Mutating an antibody Fv against a Paenibacillus DUF1871 protein

The surface this antibody covered on its target, a DUF1871 family protein from Paenibacillus, was a helical face dotted with acidic and basic side chains. Beside it lay a largely hydrophobic loop and another loop carrying lysines and a glutamate. Every structure here, like every gain, loss or tie, was computed rather than measured.

Target: MNNDIVQMINEWNPIEIYPLLEDEYYSEIHKIHEKSKETNSIRELAKQIHSVFAQSFKKEFDKSIEDCQSIAEKIMNITK

Starting design: VH: QITLKESGPTLVKPTQTLTLTCTFSGFSLASSGILLSWIRQPPGKALEWLASISFSDDKYYNPSLKSRLTVTKDTSKNQVVLTMTNMDPVDTATYYCARMRSGTGSYWGQGTLVTVSS VL: DIQMTQSPSSLSTSVGDRVTITCRASQDIKRYLAWYQQKPGKAPKLLIYDARFLRSGVASRFSGSGSGTDFTFTISSLQPEDVATYFCQQAENYPVTFGQGTKLEIK

Predicted complex (target, then binder):
């Protein structure tokens, strides 16, 4: 588990869970990390971040693909 | 630190109603994706999911037991209560509460053994 | 309801051996499968979620794989502290259901 990615996703806290457990988003983070190895496209990773969180949280996840692009850029900077 | 603890009677007579309380700390039911679940295990047998409740008061029951089960919550006290009617000796089991996300339980109470006998 | 069938129901083997336990779902559950360890008198402990992801703090000798209906749990080198019962659990649909367990012992 990449601690920098964990910190980024937890700081983002897109579901706004309070208090937030350190491991709350580990399932989503693992899936996103797997997807990040499959593409060099920031746009494609943003779509995958969106898909992962929408699948886990359904209607509670209200961020757009555009909102996910900032997170995708940060992840690419750490992993590439 | 996350804790969950089951409390209630350890001995119940047949036909009586069982009431169990799960008191938790270190988290809240802050999202409809977080469920507090009741799961039981008869001695030497498989785990059986009973009921779950979410922040938004969505309630889920095992269809085979639904007519006997009620789950409620008091978020101000960090408590979830399970009621199970018409207890029978076959309901003898350890009863657990667990925090579940995406259908899996990362945090469980220690369990409480409930014996149903006359 | 989705039935989960584990194999074998019990297994006795030696320290250092590779252990393999399988779980079969009665219908497609994608990768929504968890593996738990349970020691006598204790609550289940989640080891693996989403068929393949190791929970933080769990030893790296534990692993899982599979998708669809057939899943495998592996201990690469059995240790004395791994004596326990192991359960799979599907998380695709309600009611969530558990396998009957595999009791693992050391010869």
């Amino acid at each position: 588990m990449n601690n920098d990615i964990v910190q980024m996703i937890n700081e983002w806290n897109p579901i706004e869970i309070y208090p937030l457990l350190e491991d709350e988003y580990y399932s989503e983070i693992h899936k996103i990390h797997e997807k990040s190895k499959e593409t060099n496209s920031i746009r494609e990773l943003a779509k995958q971040i969106h898909s992962v969180f929408a699948q886990s949280f359904k209607k509670e996840f209200d961020k757009s693909i555009e909102d996910c692009q900032s997170i995708a850029e940060k992840i690419m900077n750490i992993t590439k | 630190q996350i804790t969950l603890k089951e409390s209630g009677p350890t001995l119940v007579k047949p036909t009586q109603t069982l009431t169990l309380t799960c008191t938790f700390s270190g988290f809240s039911l802050a999202s409809s994706g977080i469920l507090l679940s009741w799961i039981r295990q008869p001695p030497g047998k498989a785990l059986e999911w009973l009921a779950s409740i979410s922040f938004s008061d969505d309630k889920y029951y095992n269809p085979s037991l639904k007519s006997r089960l009620t789950v409620t919550k008091d978020t101000s006290k960090n408590q979830v209560v399970l009621t199970m009617t018409n207890m029978d000796p076959v309901d003898t089991a350890t009863y657990y509460c667990a925090r579940m996300r995406s259908g899996t339980g990362s945090y469980w109470g220690q369990g409480t053994l409930v014996t149903v006998s006359s | 309801d989705i039935q989960m069938t584990q194999s074998p129901s019990s297994l006795s083997t030696s320290v250092g051996d590779r252990v393999t336990i399988t779980c079969r779902a009665s219908q497609d559950i994608k990768r929504y499968l968890a593996w738990y360890q349970q020691k006598p008198g204790k609550a289940p402990k989640l080891l693996i979620y989403d068929a393949r992801f190791l929970r933080s703090g769990v030893a790296s000798r534990f692993s899982g794989s599979g998708s669809g209906t057939d899943f495998t749990f592996t201990i690469s080198s059995l240790q004395p502290e791994d004596v326990a019962t192991y359960f799979c659990q599907q998380a695709e649909n309600y009611p969530v259901t558990f396998g009957q367990g595999t009791k693992l012992e050391i010869k």

Numbering is sequential along each chain and follows no antibody scheme. Binder residues are marked VH or VL, and unmarked residues are the target's. At the start, VH reached both loops and paired arginines with the helical Glu24 and Glu28, while VL lay along Ser27, His30, Lys31 and Glu34.

The first trial modified the binder through VL Phe53Met, and predicted affinity fell sharply. The CDR-L2 ring had rested against His30, Lys31 and Glu34, and with methionine the complex could not be modelled reliably. A flexible chain was probably a poor substitute for a flat ring across that helix.

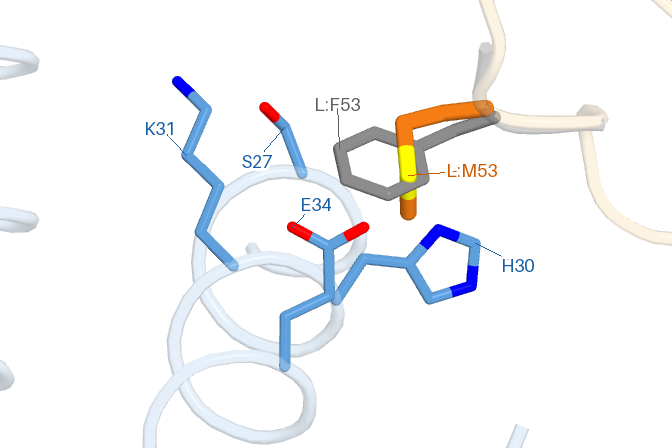
VL Phe53Met, laid onto the parent's pose near target Ser27, His30, Lys31 and Glu34, with the old side chain gray, the new one orange and target residues blue. Each close-up shows one of several predicted models, with close polar atoms joined by dashes; the text goes by what most predictions agree on, which may be fewer bonds.

The verdict on VL Tyr49Glu with VL Asp50Ser was greatly reduced predicted binding. The tyrosine had leaned on Ser27 and hydrogen-bonded to His30, while the aspartate had bonded to Ser27 and formed a salt bridge with Lys31. No dependable pose remained, and either loss could have been responsible.

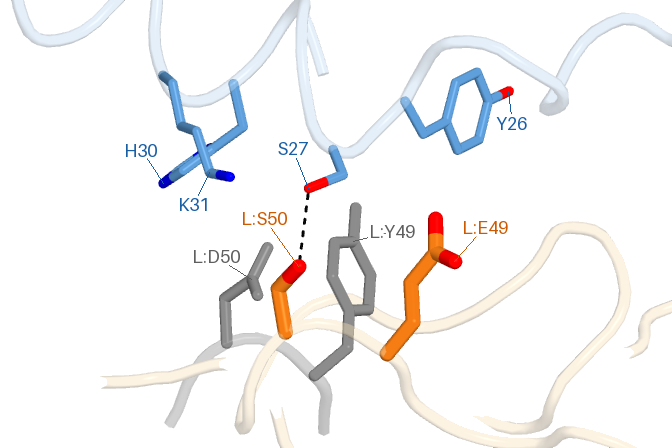
VL Tyr49Glu and VL Asp50Ser beside target Tyr26, Ser27, His30 and Lys31.

When introduced, VH Ser32Pro improved predicted binding, and this variant became the parent. The CDR-H1 serine had hydrogen-bonded to Glu60, whereas proline packed against Ile15 and Glu60. Next door, VH Ser31 traded its own bond to Glu60 for one to the Tyr18 backbone. Proline restricts the backbone, so it may have held the loop in a shape that suited this nonpolar patch.

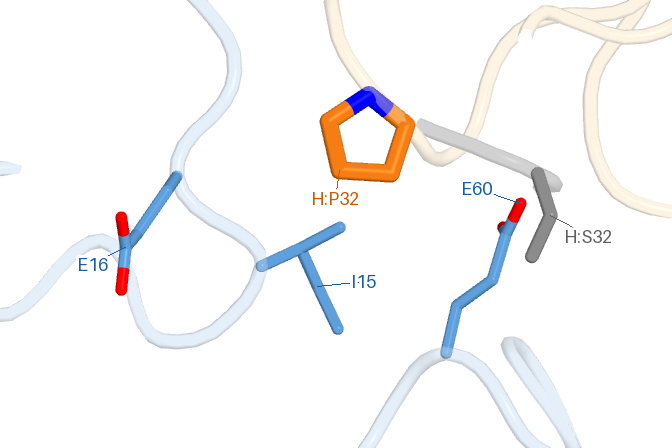
VH Ser32Pro near target Ile15, Glu16 and Glu60, with the old binder laid onto the new pose.

The affinity of the variant with VH Asp58Tyr and VH Ser102His was estimated to be far below the parent's. The aspartate had only grazed Lys59, and the serine Glu28 and Ser56, yet the variant had no convincing placement. Perhaps one or both rings lacked room.

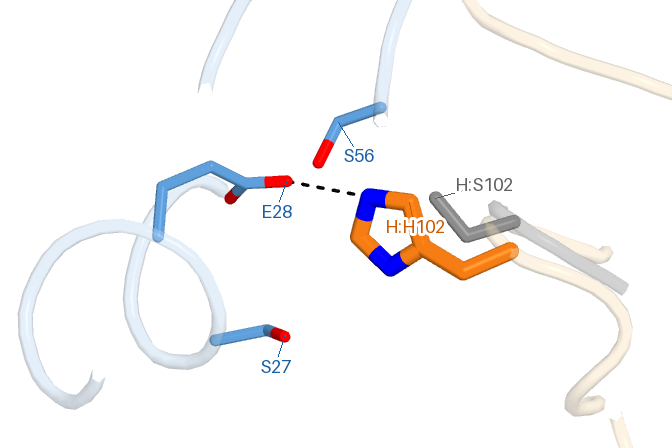
VH Ser102His beside target Ser27, Glu28 and Ser56.

Honestly, the VL Tyr32Lys mutant looked like an improvement in the prediction, and it was carried forward. The tyrosine had packed against Gln55 and hydrogen-bonded to it, while the lysine merely sat near the like charge of Lys31. These contacts did not explain the gain.

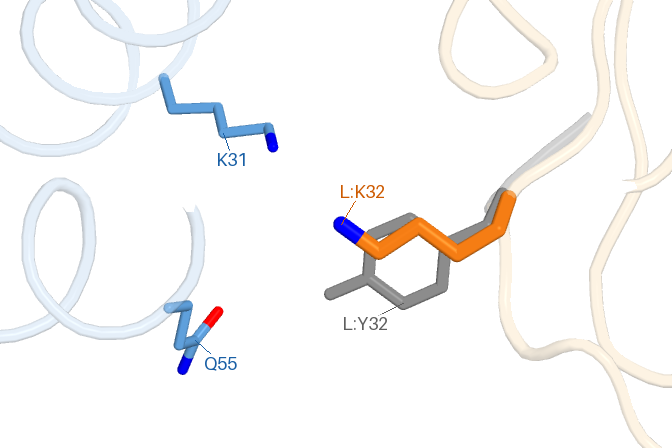
VL Tyr32Lys beside target Lys31 and Gln55.

With VH Arg101Leu and VH Ser102Lys in CDR-H3, computed affinity fell. The arginine had formed salt bridges with Glu24 and Glu28, bonded to the Glu24 backbone and lain against Phe57. Leucine met Ile17 and Phe57, while lysine took over the backbone bond and the Glu28 bridge. The pose shifted, however, and VH Pro32 left Ile15 and Glu60, so dividing the arginine's job may have cost CDR-H1 its fit.

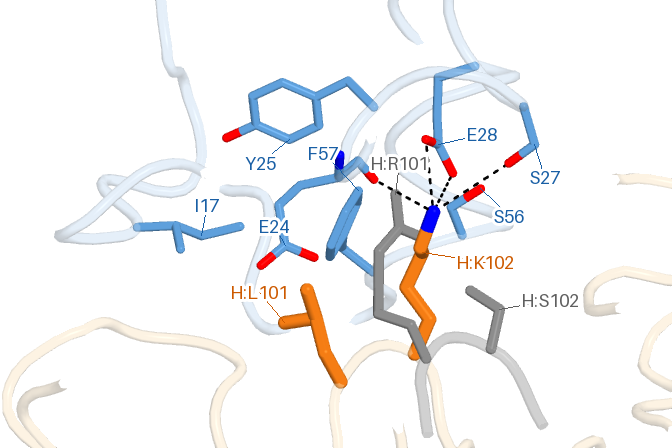
VH Arg101Leu and VH Ser102Lys among target Ile17, Glu24, Glu28 and Phe57.

For VH Ser31Thr with VH Arg101Leu, the computed verdict was much weaker binding. The serine had touched Ile17 and bonded to the Tyr18 backbone, and this time no new positive charge replaced the arginine. The model found no reliable pose, plausibly for want of that charge, though the threonine could have contributed.

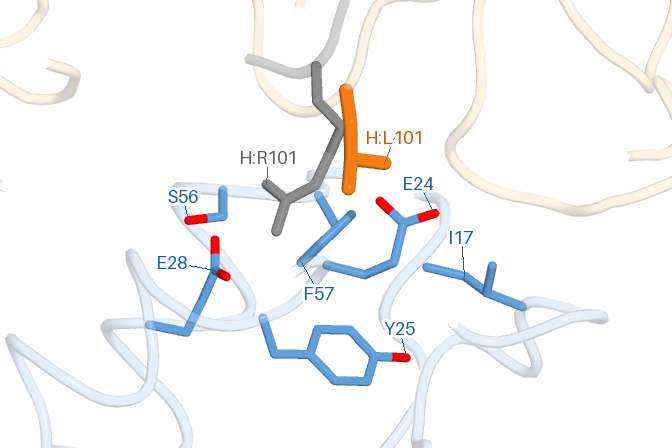
VH Arg101Leu near target Ile17, Glu24, Glu28 and Phe57.

Introduced together, VH Ile34Arg and VH Arg99Asn impaired predicted binding. The new arginine bridged to Glu24, which the isoleucine had only brushed, but the asparagine gave up the old bridge to that acid, and VH Arg101 lost its own too. Where the positive charge sat seemed to matter.

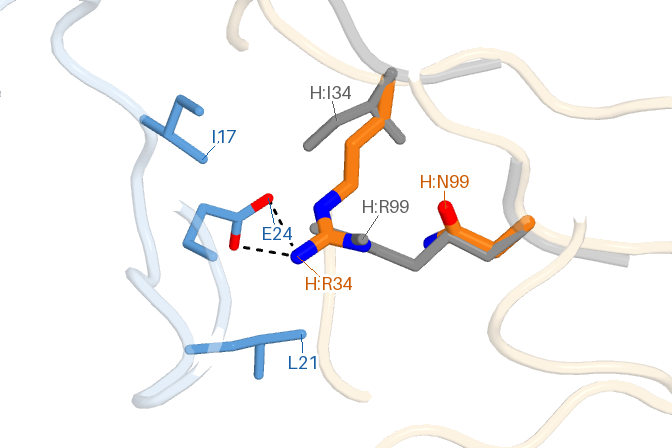
VH Ile34Arg and VH Arg99Asn beside target Ile17, Leu21 and Glu24.

With VH Ser102Lys alone, affinity was estimated to be far lower than the parent's. The serine had just skimmed Ser56, and the lysine variant could not be placed with confidence. Since lysine had found room when VH Arg101 was leucine, two long, positive neighbours may have competed for one acidic site.

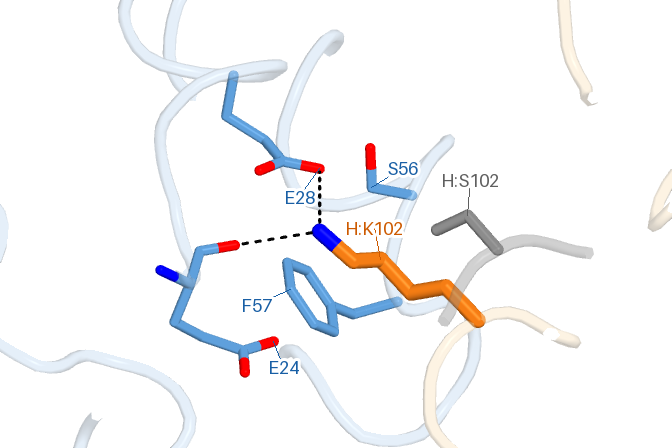
VH Ser102Lys near target Glu24, Glu28, Ser56 and Phe57.

The VL Lys30Ile mutant looked like a step backward in modelled binding. Neither side chain held a lasting contact with the target. Elsewhere, VH Tyr107 lost its hydrogen bond to Asp23 and VH Arg101 gained packing against Glu24, but nothing local accounted for the decline.

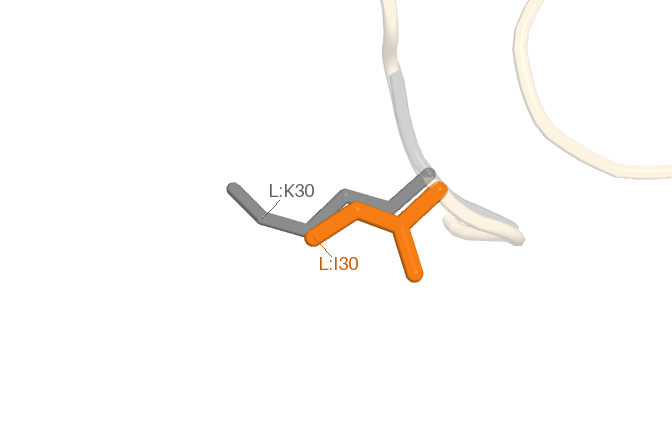
VL Lys30Ile, with no target residue close enough to draw.

The binder was next modified through VH Phe55Tyr and VH Ser56Asp, and predicted affinity rose, so both were kept. Neither CDR-H2 position had steadily engaged the target in the parent. Now the tyrosine packed against Glu60 and hydrogen-bonded to it, and the aspartate bridged to Lys59. Together these apparently outweighed the aspartate's closeness to Glu60 and lost CDR-H1 contacts with Ile15 and Glu60.

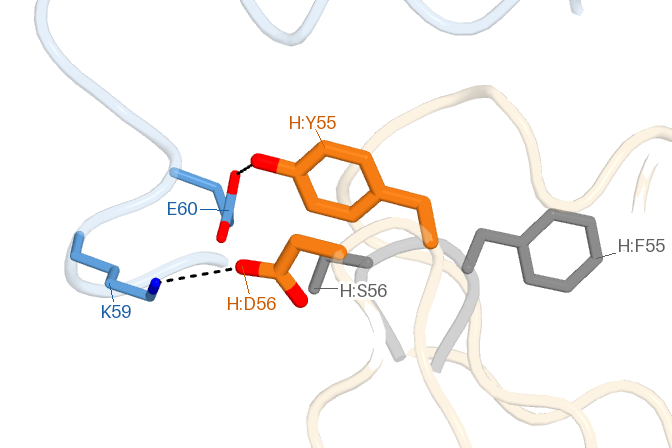
VH Phe55Tyr and VH Ser56Asp beside target Lys59 and Glu60.

The verdict on VH Arg101Tyr was a large loss of predicted binding, with no trustworthy pose. A tyrosine could in principle lie against Phe57 as the arginine had, but it lacks the charge to pair with Glu24 and Glu28, which was the likely problem.

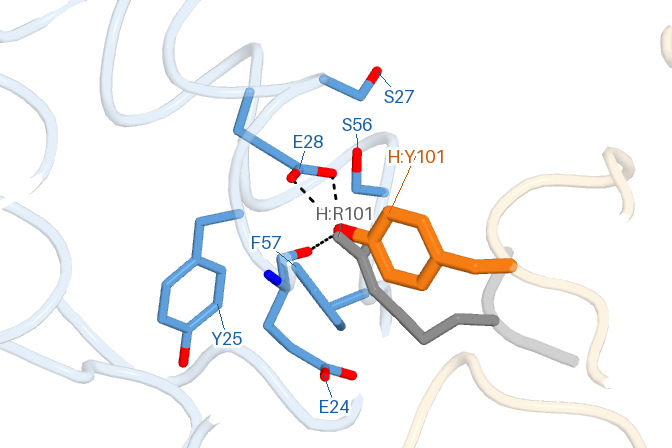
VH Arg101Tyr among target Glu24, Glu28 and Phe57.

When introduced as a pair, VL Arg31Asp and VL Arg55Phe improved computed binding, and both joined the parent. Neither arginine had made a steady contact. The aspartate formed a salt bridge with Lys31 and a hydrogen bond with Gln55, while the phenylalanine only grazed Asp23. An acid facing Lys31 made chemical sense, but the mutations were never separated. Meanwhile, VH Gly33 regained a backbone bond to Glu60 as VH Tyr55 lost its bond there.

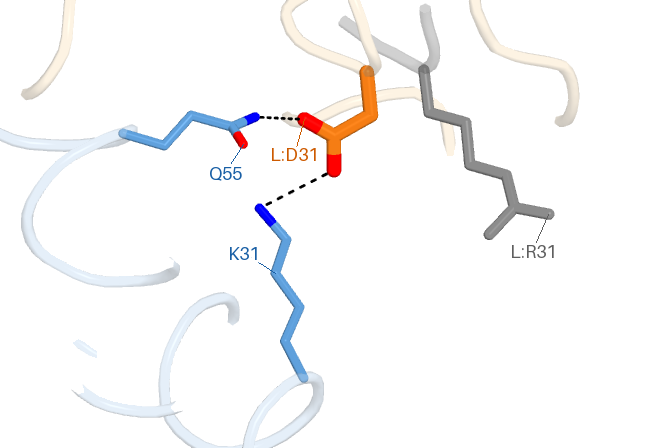
VL Arg31Asp beside target Lys31 and Gln55.

The variant with VH Pro32Phe and VL Arg52Lys had an estimated affinity far below the parent's. Phenylalanine still touched Ile15, but VH Ser31 lost its packing against Tyr18 and VH Gly33 its bond to Glu60. The lysine, shorter than arginine, dropped the salt bridge with Glu34. The damage could have come from either chain.

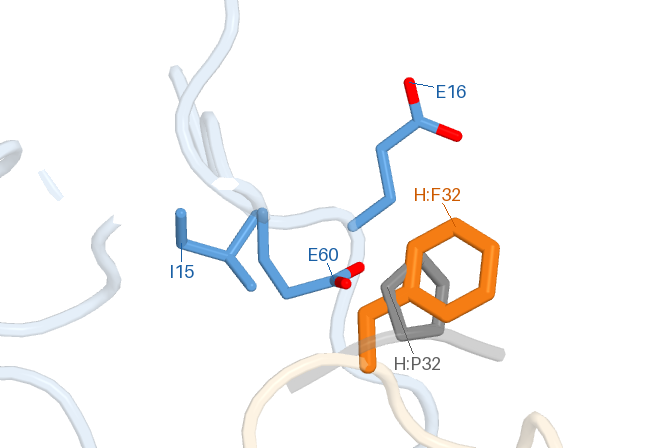
VH Pro32Phe near target Ile15, Glu16 and Glu60.

Frankly, VH Arg101Leu by itself looked like a long step backward in the prediction. Leucine packed against Ile17, Glu24 and Phe57, but the Glu28 salt bridge and the bond to the Glu24 backbone were gone. As with tyrosine, this suggested that packing could not replace arginine's charge and hydrogen bonding.

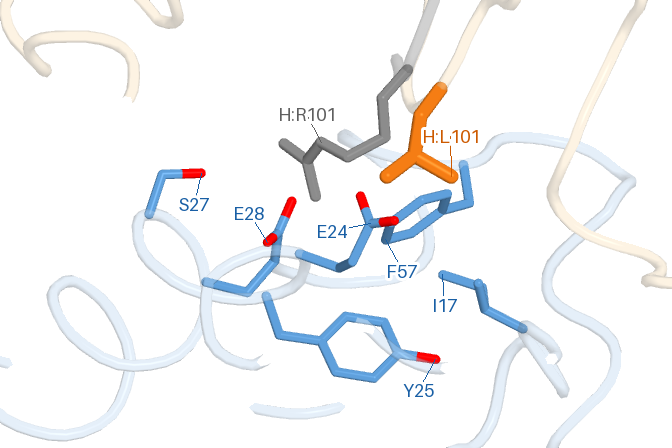
VH Arg101Leu beside target Ile17, Glu24, Glu28 and Phe57.

With VH Pro32Tyr, modelled affinity fell. Proline's packing against Ile15 gave way to a bond between the tyrosine's backbone and that of Glu16. Although VH Tyr60 gained a bond to Lys59, the neighbouring contacts with Tyr18 and Glu60 were lost just as in the phenylalanine variant, consistent with proline shaping the loop.

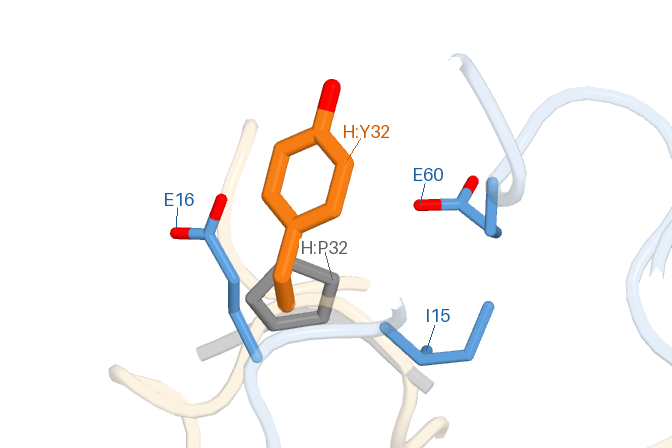
VH Pro32Tyr near target Ile15, Glu16 and Glu60.

The computed verdict on VH Ser31Thr with VH Gly33Ala was greatly reduced binding. Threonine kept the bond to the Tyr18 backbone, added one to the Glu16 backbone and packed against Ile17 instead of Tyr18. Alanine touched Phe57 but lost glycine's bond to Glu60, and VL Asp50 and VL Phe53 stopped packing against Ser27. Even this little extra bulk may have disturbed the wider fit.

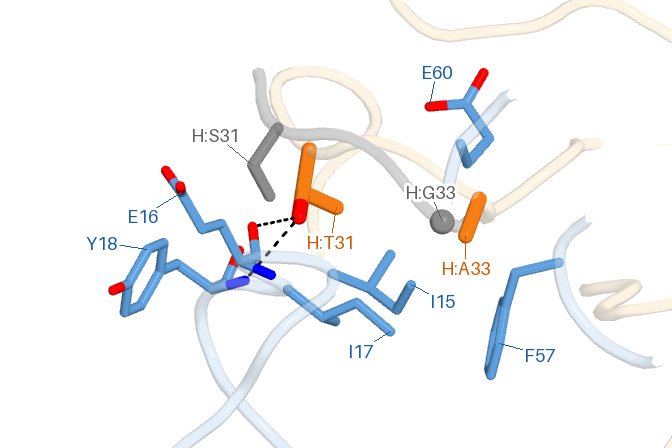
VH Ser31Thr and VH Gly33Ala among target Glu16, Ile17, Tyr18, Phe57 and Glu60.

When introduced, VL Ser56Asn had essentially no effect on predicted binding, and the parent was retained. Both side chains only brushed Asp23, so there was probably little to gain or lose.

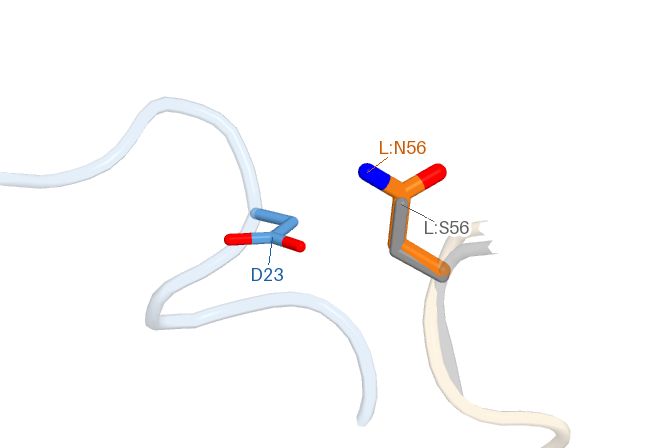
VL Ser56Asn beside target Asp23.

The best design overall carried VH Ser32Pro, VH Phe55Tyr, VH Ser56Asp, VL Arg31Asp, VL Tyr32Lys and VL Arg55Phe. It was predicted to bind far better than the start, with a confidently modelled interface.

Final design: VH: QITLKESGPTLVKPTQTLTLTCTFSGFSLASPGILLSWIRQPPGKALEWLASISYDDDKYYNPSLKSRLTVTKDTSKNQVVLTMTNMDPVDTATYYCARMRSGTGSYWGQGTLVTVSS VL: DIQMTQSPSSLSTSVGDRVTITCRASQDIKDKLAWYQQKPGKAPKLLIYDARFLFSGVASRFSGSGSGTDFTFTISSLQPEDVATYFCQQAENYPVTFGQGTKLEIK

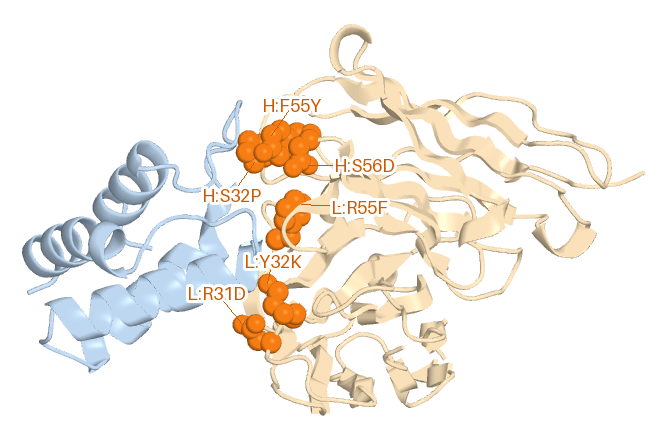
The final complex, with the target pale blue, the binder pale orange and side chains that differ from the start as orange spheres.

Above all, the predictions favored matching the target's helical charges: arginines at VH 99 and VH 101 for Glu24 and Glu28, aspartates at VL 31 and VL 50 for Lys31, and arginine at VL 52 for Glu34. They favored aromatic rings at VL 49 and VL 53 against the helix, and a compact serine, proline and glycine at VH 31 to 33 beside the hydrophobic loop. Polar and acidic CDR-H2 residues suited the Lys59 region, although in the final model VH Asp58 made that salt bridge. Single mutations best supported VH Arg101, VH Pro32, VL Phe53 and, for unclear reasons, VL Lys30 and VL Lys32, while the other preferences rested on paired changes and contacts. The predictions argued against an uncharged VH 101, a large side chain at VH 102 and added bulk in CDR-H1, even where such changes made new contacts.